Interviewer: What chemical problem does this site on the DUF1905 domain-containing protein pose?

Designer: An antibody Fv has to cover exposed aromatic side chains on the target's strands while also meeting a loop rich in proline and glycine, where much of the hydrogen bonding on offer comes from backbone. Every structure and effect described here is computed by modelling, not measured.

Interviewer: The target sequence is: MQLRFTAQLWQWQVRTDSWWFVTVPPDLSDELAELPLPPRGFGSIKVRVTIGSTRWETSVFPSDERKAYVLPVKKAVRAAEGIADGGTVDVMLEPVR

The starting Fv, numbered sequentially along each chain, is: VH: QVQLQQSGDDLVKPGASVKLSCKASGYTSTDVFNDWIKQRPGQGLEWIGRIFLEFGFLYYNEIFKGKATLTVDISSSTAYIQLSSLSSEDSAVYFCARGELSGAQLDYWGQGTSVTVSS VL: DIQMTQSPASLSASVGETVTITCRTSGDIRKRLAWYQQKQGKSPQLLVYNANNLADGVPSRFSGSGSVTQYTLKISSLQPEDFGNYYCQHNYMTRSTFGGGTKVEIK

A model of the two together, with the target as the first chain:
């Protein structure tokens, strides 16, 4: 199963570090929520992500406020792909069982 | 192995605030969450909330919103709970507990911190 | 919100007996259920996770089962060290709730 979408990075700041995330569109988030995946903490789903030429594994997390999953985009990926703060990215997600 | 060490017991006055800590020793991954649990004398366990250490994502039991504030210092692997506007109903033992994202359970528990709100 | 009903609230049993504790949920939690033991004056300790997986170091006389909305902890051949309090906990999605607890007393 592959999910493809375009999303804008947004900043999440809870500590002195800032993290950047994209929101998985609500309709695709509903598809993720229906998958019969192994239990994980926080209701998270393990995913393999592709942005540009960069591919890595991480987790998506449910967000009550956004009614969707959110995906962290780590600094190394943003630097490697030349993504500006608040930039738009094309994302491909594959759930990992 | 992983051990959770909680801060010492507190005796506090009504209306004050208290900040409790929970420090992990041993190996620490960034895929760890920390829960706080309240237990009044002779009563059961009451879930307060959960914070994911790496990103600071958090979720509260609705009845503790405004009462409890969860934070983390990831560099020291320390989680905190601040309890505000203390009253006698806040007198309890407070536990921290941790689990990893790969599971949904609380694998490690601290020893508990007793908070006593004086009259 | 998922409500948790744990029963019985207390029980008394003799050493060597088998006891069963039940946790019912108001909605399907998809086996995201854990069991904890708490001895007097101590912290809780994990016994069972994901409904039926025994935690490391827990004696095999403990077992968990169940699905959907009904979950069971079984203690076979009860030992003196098994008395104390037992709690179920759901970890469905982002929220968690503990059951009301079961006090197990040795006759």
């Amino acid at each position: 199963m592959q999910l493809r979408f375009t999303a804008q990075l947004w900043q999440w700041q809870v500590r002195t570090d800032s993290w950047w995330f994209v929101t998985v569109p609500p309709d695709l988030s509903d598809e993720l929520a229906e998958l019969p995946l192994p239990p994980r903490g926080f209701g998270s789903i393990k995913v393999r992500v592709t942005i540009g030429s960069t591919r890595w594994e991480t987790s998506v997390f449910p967000s009550d406020e956004r009614k969707a999953y959110v995906l962290p985009v780590k600094k190394a990926v943003r630097a490697a792909e030349g993504i500006a703060d608040g930039g738009t990215v094309d994302v491909m997600l594959e759930p990992v069982r | 192995q992983v051990q959770l060490q909680q801060s010492g017991d507190d005796l506090v006055k009504p209306g004050a605030s208290v900040k409790l800590s929970c420090k992990a020793s041993g190996y620490t991954s960034t895929d760890v969450f920390n829960d706080w649990i309240k237990q009044r004398p002779g009563q059961g366990l009451e879930w307060i909330g959960r914070i994911f250490l790496e990103f600071g994502f958090l979720y509260y039991n609705e009845i503790f919103k405004g009462k409890a504030t969860l934070t983390v210092d990831i560099s020291s692997s320390t989680a905190y709970i601040q309890l505000s506007s203390l009253s006698s109903e806040d007198s309890a033992v407070y536990f921290c507990a941790r689990g990893e994202l790969s599971g949904a359970q609380l694998d490690y528990w601290g020893q508990g911190t007793s908070v006593t709100v004086s009259s | 919100d998922i409500q948790m009903t744990q029963s019985p609230a207390s029980l008394s049993a003799s050493v060597g007996e088998t006891v069963t504790i039940t946790c019912r949920t108001s909605g399907d939690i998809r086996k995201r259920l854990a069991w904890y033991q708490q001895k007097q004056g101590k912290s809780p300790q994990l016994l069972v996770y994901n409904a039926n997986n025994l935690a490391d170091g827990v004696p095999s006389r403990f077992s968990g089962s169940g699905s959907v909305t009904q979950y069971t902890l079984k203690i076979s051949s009860l030992q003196p060290e098994d008395f104390g309090n037992y709690y179920c906990q759901h970890n469905y999605m982002t929220r968690s709730t503990f059951g009301g607890g079961t006090k197990v007393e040795i006759k």

Where does it sit?

Designer: Heavy-chain CDR-H2 covers the target's W12, W19, F21 and F61. CDR-H3 and the light chain meet the target loop from P39 to G43.

Interviewer: Take heavy-chain F33Y in CDR-H1 with light-chain R32K in CDR-L1. The old residues rest on target F42 and P39, respectively.

Designer: The variant ranks lower than the start. Y33 lies against target G41 instead, while K32 stays on P39. Backbone hydrogen bonds to target W12 and G43 disappear, which may explain the loss.

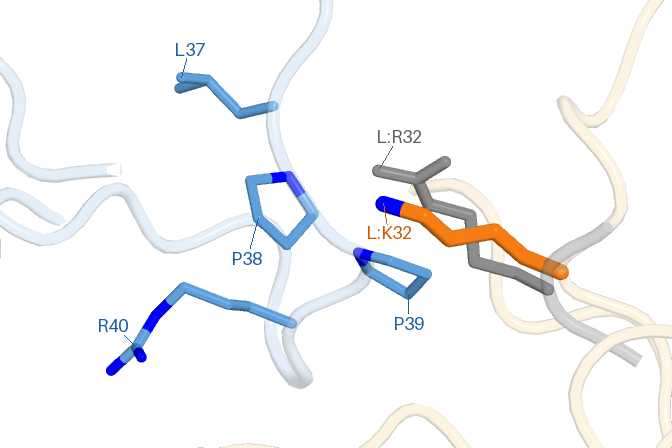
Light-chain R32K beside target L37 to R40, with the old side chain gray, the new one orange and target residues blue. In every panel, a dashed line is a polar contact in that particular model; some don't hold up in repeat predictions, and the text doesn't count them.

Interviewer: What about heavy-chain S102G in CDR-H3 with light-chain R30P? The serine grazes target P39 and R40, and the arginine brushes A33 and L35 to L37.

Designer: That is a predicted loss. G102 remains marginal, P30 makes no lasting contact, and light-chain N50 leaves target P39. Proline probably cannot reach the loop as arginine does.

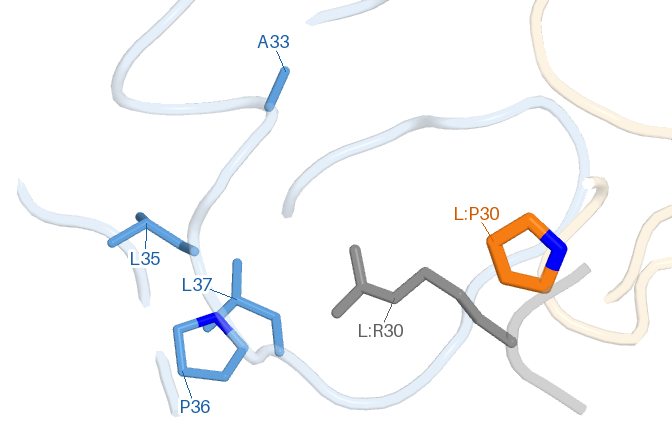
Light-chain R30P with target A33, L35, P36 and L37.

Interviewer: Heavy-chain F33 and R50 both press against target F42. What do F33V and R50L do?

Designer: They are predicted to impair binding. Both new residues still touch F42, but light-chain contacts with target P39 and G43 go. Smaller aliphatic groups may cradle the ring less well.

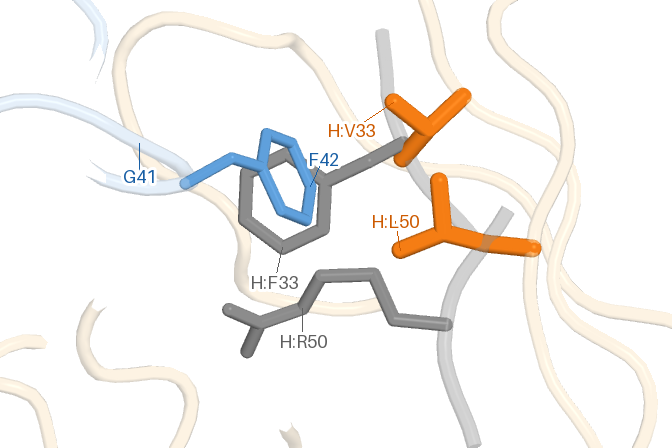
Heavy-chain F33V and R50L near target G41 and F42.

Interviewer: Now heavy-chain F33Y comes with light-chain T94P and R95H in CDR-L3. F33 touches target F42, T94 touches F42 and P62, and R95 has no regular partner.

Designer: This is a large predicted gain, and the variant becomes the parent. Y33 keeps F42 and hydrogen-bonds to target S44, P94 lies against P62, and H95 hydrogen-bonds to D64. Heavy-chain Y59, A104 and L106 also gain contacts. Proline may shape CDR-L3 so that histidine meets the aspartate. F33Y also appeared in a losing variant, so the credit belongs to the combination.

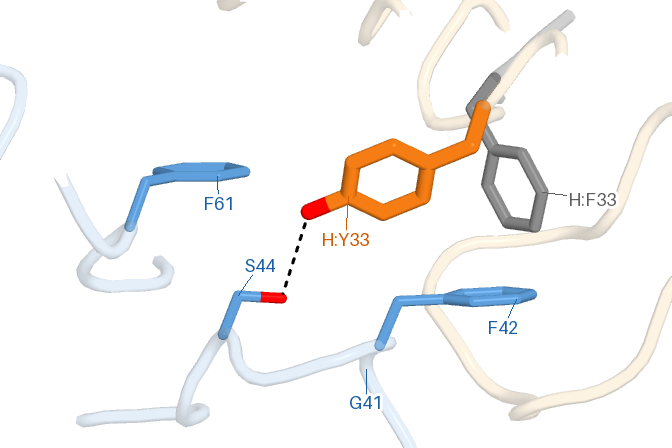
Heavy-chain F33Y among target G41, F42, S44 and F61.

Interviewer: And heavy-chain F55Y with light-chain M93K? F55 makes a backbone hydrogen bond to target W12 and nestles among W19, F21, F61 and P72. M93 only skims G43 and Y69.

Designer: Predicted affinity increases, so this is the new parent, carrying all the accepted substitutions. Y55 preserves the phenylalanine's contacts, K93 stays peripheral, and heavy-chain framework residue I74 settles against target R15. These small differences do not clearly explain the gain.

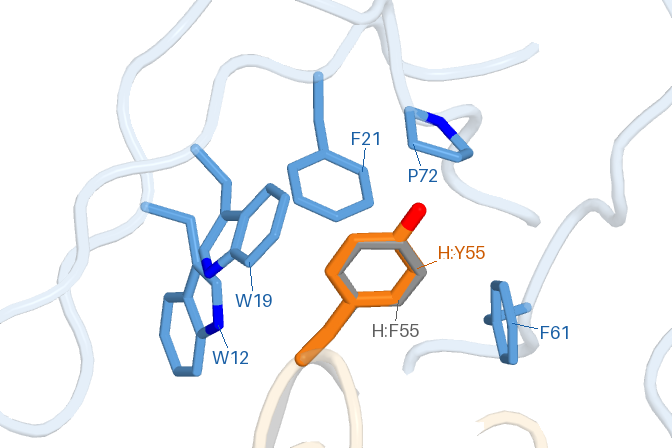
Heavy-chain F55Y with target W12, W19, F21, F61 and P72.

Interviewer: How do heavy-chain G56E and F57I fare? G56 lies lightly by target W12, V14 and R15, and F57 contacts W12, F21, F61 and V70.

Designer: The variant ranks far lower than the parent. E56 forms a salt bridge with target R15, but I57 misses V70, and neighbouring Y55 loses its W12 bond and F21 contact. An exposed ion pair probably cannot repay disturbed aromatic packing.

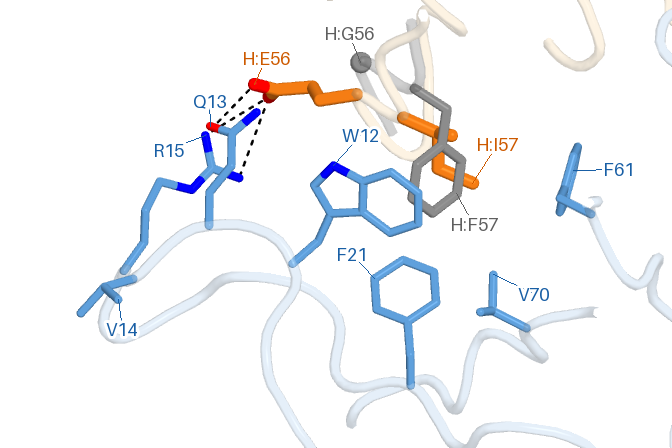
Heavy-chain F57I and G56E facing target W12 to R15, F21, F61 and V70.

Interviewer: Consider heavy-chain S102E with light-chain R32K and S96T. S102 grazes target R40, and S96 has no stable contact. In this parent, R32 lies on target P39 and hydrogen-bonds to the L37 and P38 backbone.

Designer: Predicted affinity decreases. E102 pairs with target K46, T96 remains uninvolved, and K32 bonds to the P39 backbone instead. Arginine's broad guanidinium may span neighbouring carbonyls better than lysine's single amine.

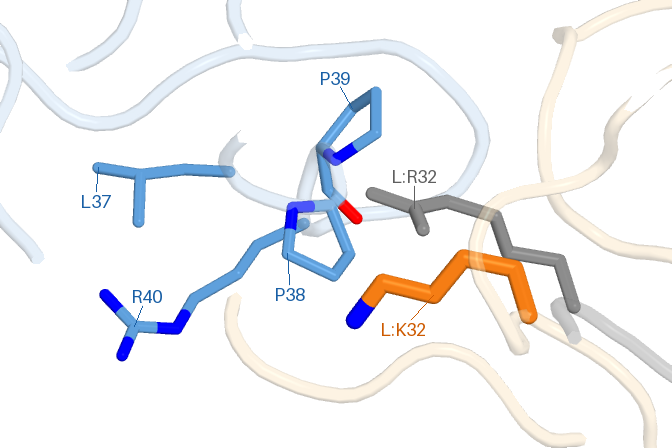
Light-chain R32K alongside target L37, P38, P39 and R40.

Interviewer: What happens with heavy-chain F52Y and light-chain P94F? F52 leans on target F61, and P94 on P62.

Designer: There is a large predicted loss. Y52 keeps F61, and F94 touches P62 and D64, but light-chain H95 loses its bond to D64. The bulkier, less constrained residue may displace the histidine, though the added hydroxyl at heavy-chain 52 could also cost something.

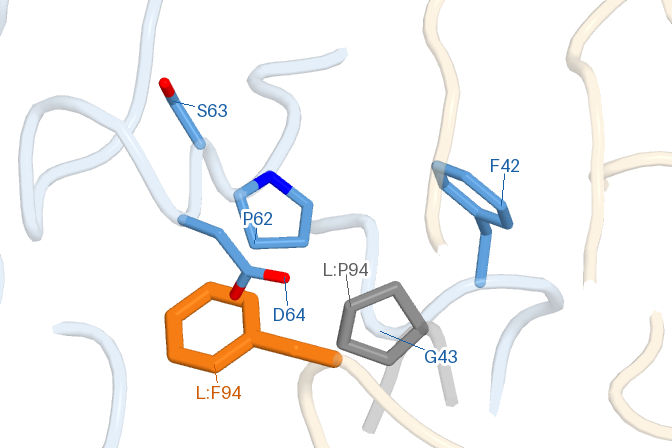
Light-chain P94F near target F42, G43 and P62 to D64.

Interviewer: Then there are heavy-chain N34M and A104G with light-chain K93R. N34 has no steady partner, A104 touches target R40, and K93 brushes A33, F42 and G43.

Designer: This variant ranks lower. M34 stays out of contact, R93 remains marginal, and G104 gives up R40. Losing the methyl group may loosen CDR-H3, but the contacts offer little else.

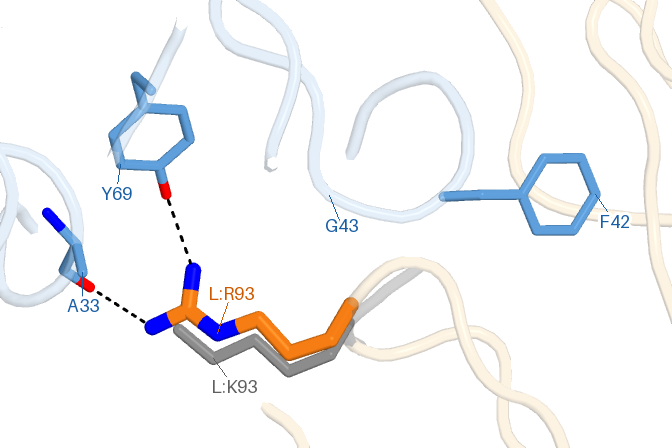
Light-chain K93R with target A33, F42, G43 and Y69.

Interviewer: What of heavy-chain G56L and L101Q? G56 skirts target W12, V14 and R15. L101 lies against F61 and shares a backbone hydrogen bond with G41.

Designer: The pair is predicted to impair binding. L56 reaches target V14, and Q101 keeps the leucine's contacts while bonding to S44 and S59. Heavy-chain I74 leaves R15. Burying an amide may cost more than its bonds return, or position 56 may need glycine's flexibility.

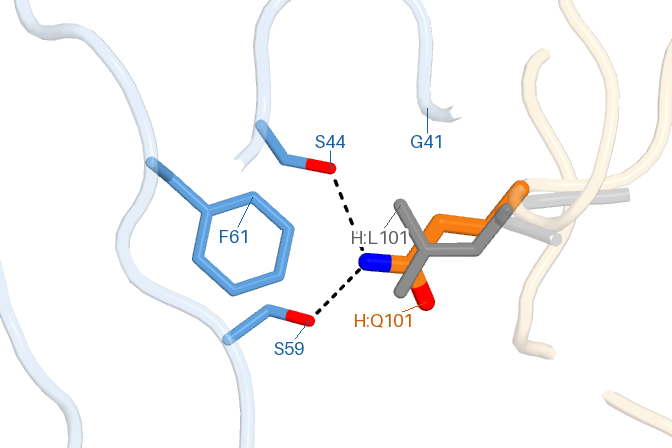
Heavy-chain L101Q among target G41, S44, S59 and F61.

Interviewer: Suppose heavy-chain L53S and Y55E join light-chain R30Q. L53 grazes target R15, and Y55 sits in the aromatic cluster. R30 now bonds to the target's E34 and L35 backbone and forms a salt bridge with E34.

Designer: Predicted affinity decreases sharply, and the Fv shifts. S53 skims target W19, Q30 loses its partners, and E55 contacts S59 and P72 but none of the aromatic rings. A carboxylate is probably a poor match for that hydrophobic surface.

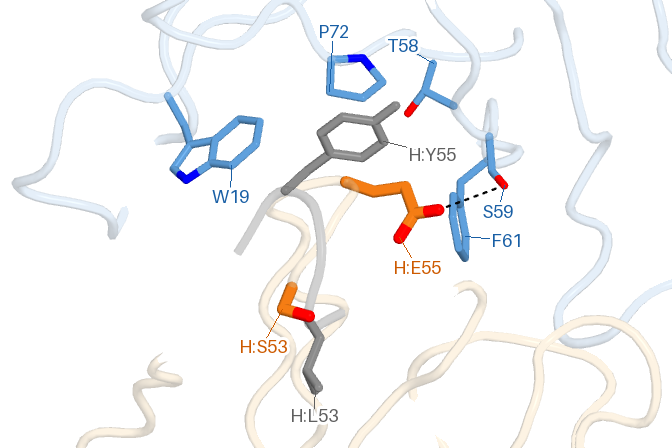
Heavy-chain Y55E and L53S near target W19, S59, F61 and P72, with the old binder overlaid on the new pose.

Interviewer: How about heavy-chain R50L, A104W and Q105Y? R50 rests on target F42, A104 on R40, and Q105 just reaches F42.

Designer: The predicted loss is large. L50 keeps F42, Y105 finds no partner, and W104 covers target P39 and R40. The pose moves, and heavy-chain Y55 loses W12, F21 and P72. Extra bulk against the loop may lever CDR-H2 out of place.

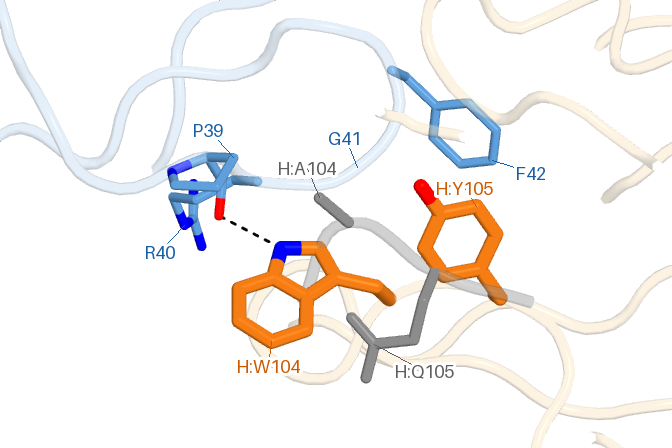
Heavy-chain A104W and Q105Y by target P39 to F42.

Interviewer: Take heavy-chain Y59F and Q105M with light-chain R30S. Y59 lies on target P62 and bonds to its backbone, Q105 skims F42, and R30 holds E34 and L35.

Designer: Together they rank far lower. None of the new residues keeps a steady contact, and the Fv shifts. Removing the hydroxyl and the guanidinium probably releases polar anchors on both chains.

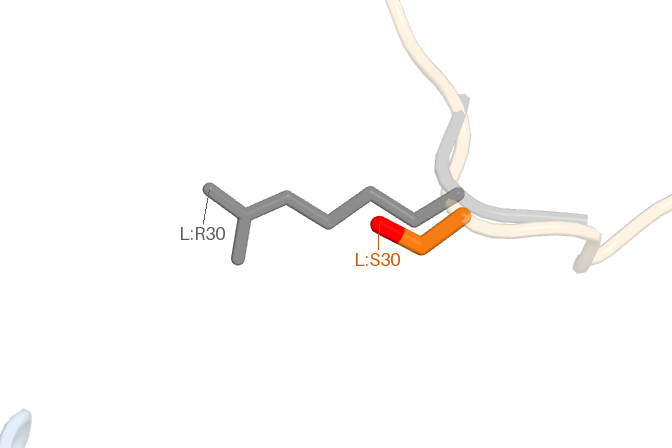
Light-chain R30S, with the old binder overlaid on the new pose and no target residue near enough to draw.

Interviewer: And heavy-chain F52N with light-chain Y92K? F52 contacts target F61, while Y92 brushes A33 and G43.

Designer: They are predicted to impair binding severely. N52 scarcely reaches F61, and K92 only grazes G43. Heavy-chain Y55 loses its W12 bond, and light-chain R30 releases E34. The old rings may support neighbouring residues as well as touching the target.

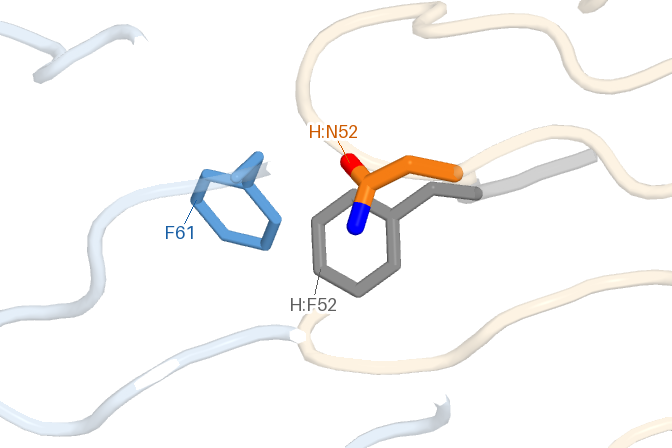
Heavy-chain F52N next to target F61.

Interviewer: What follows from heavy-chain F57W, L101T and S102D? F57 meets target W12, F21, F61 and V70, L101 holds G41 and F61, and S102 grazes R40.

Designer: A large predicted loss. W57 adds target W10 and S63, and D102 pairs with K46. But T101 loses the G41 bond and F61 contact, and Y55 loses W12 and F21. The indole may crowd its neighbour, while threonine may be too short.

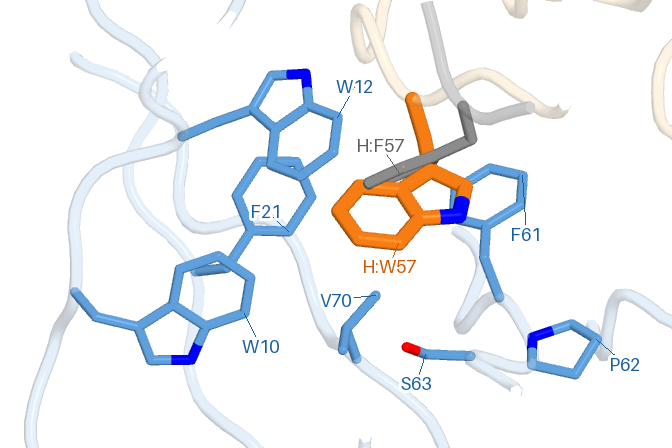
Heavy-chain F57W among target W10, W12, F21, F61, S63 and V70.

Interviewer: Consider heavy-chain G103Y with light-chain R32Y and P94S. G103 bonds backbone to backbone with target G41, R32 holds L37 to P39, and P94 touches P62.

Designer: The variant ranks lower. Y103 keeps the G41 bond, and S94 trades P62 for a bond to D64. Y32 still covers P39 but drops the backbone bonds, again suggesting that arginine suits this loop.

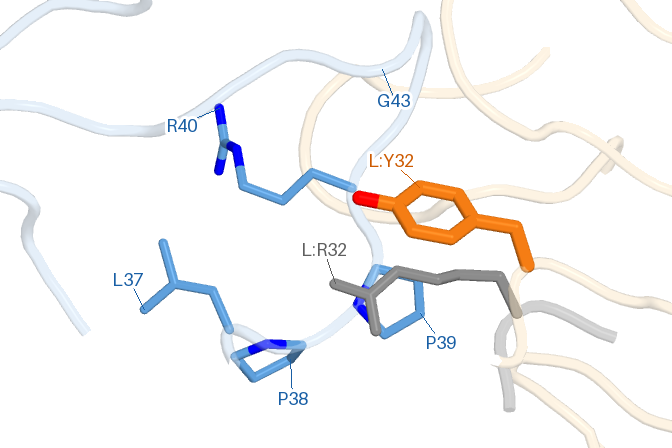
Light-chain R32Y with target L37 to R40 and G43.

Interviewer: What if heavy-chain F57I and S102E come together? F57 sits on target W12, F21, F61 and V70, and S102 lies lightly by R40.

Designer: Predicted affinity decreases steeply. E102 forms a salt bridge with R40, but I57 again misses V70 and Y55 again loses its W12 bond. That repetition suggests isoleucine cannot replace the flat ring, although it is never changed alone.

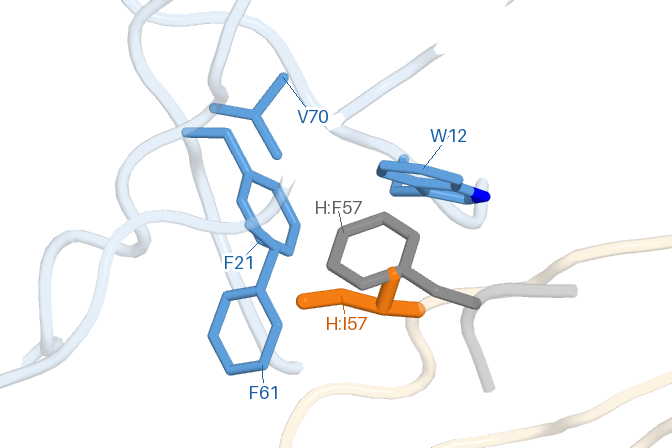
Heavy-chain F57I facing target W12, F21, F61 and V70.

Interviewer: And heavy-chain G56D and G103S with light-chain H95Y? G56 borders target W12, V14 and R15, G103 bonds to G41, and H95 bonds to D64.

Designer: This ranks far lower, and the predicted placement is too uncertain to read contacts from. Replacing glycines may strain the loops, and tyrosine may miss D64, but both ideas are speculative.

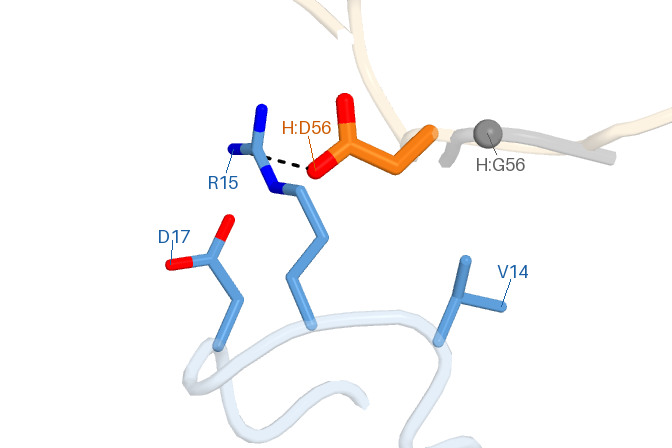
Heavy-chain G56D near target V14, R15 and D17.

Interviewer: Which design comes out best overall?

Designer: The parent with heavy-chain F33Y and F55Y and light-chain M93K, T94P and R95H. It ranks far higher than the start, with a confidently predicted interface.

Its sequence is: VH: QVQLQQSGDDLVKPGASVKLSCKASGYTSTDVYNDWIKQRPGQGLEWIGRIFLEYGFLYYNEIFKGKATLTVDISSSTAYIQLSSLSSEDSAVYFCARGELSGAQLDYWGQGTSVTVSS VL: DIQMTQSPASLSASVGETVTITCRTSGDIRKRLAWYQQKQGKSPQLLVYNANNLADGVPSRFSGSGSVTQYTLKISSLQPEDFGNYYCQHNYKPHSTFGGGTKVEIK

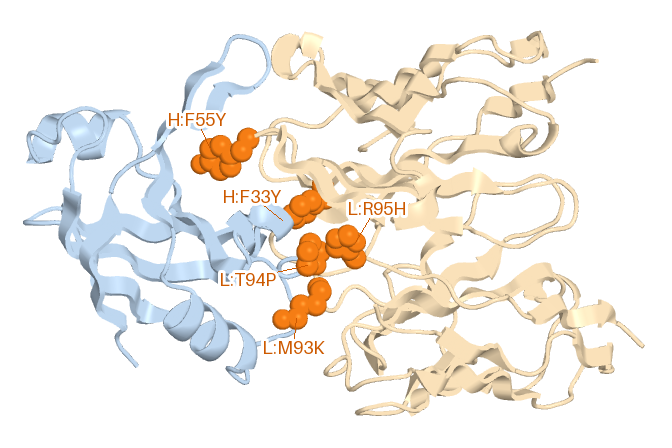
The whole final complex, with the target pale blue, the binder pale orange and side chains that differ from the start as orange spheres.

Interviewer: So what does this target want from a binder?

Designer: The predictions favor aromatic CDR-H2 side chains over the target's aromatic patch: heavy-chain F52, Y55 and F57, with G56 between the latter two. Around target G41 and F42, they favor heavy-chain Y33, whose hydroxyl reaches S44, along with R50, hydrophobic L101, and small G103 and A104.

At the edges, they favor light-chain arginines at 30 and 32 for target E34 and the loop backbone. Heavy-chain Y59 and light-chain P94 cover target P62, and light-chain H95 meets D64.

Substitutions always come in groups here, so individual preferences are inferences. Still, the predictions argue against putting charge in the aromatic patch, resizing heavy-chain F57, adding bulk to CDR-H3 or removing the polar anchors. New salt bridges from heavy-chain 56 or 102 appear only in variants that rank lower than their parent.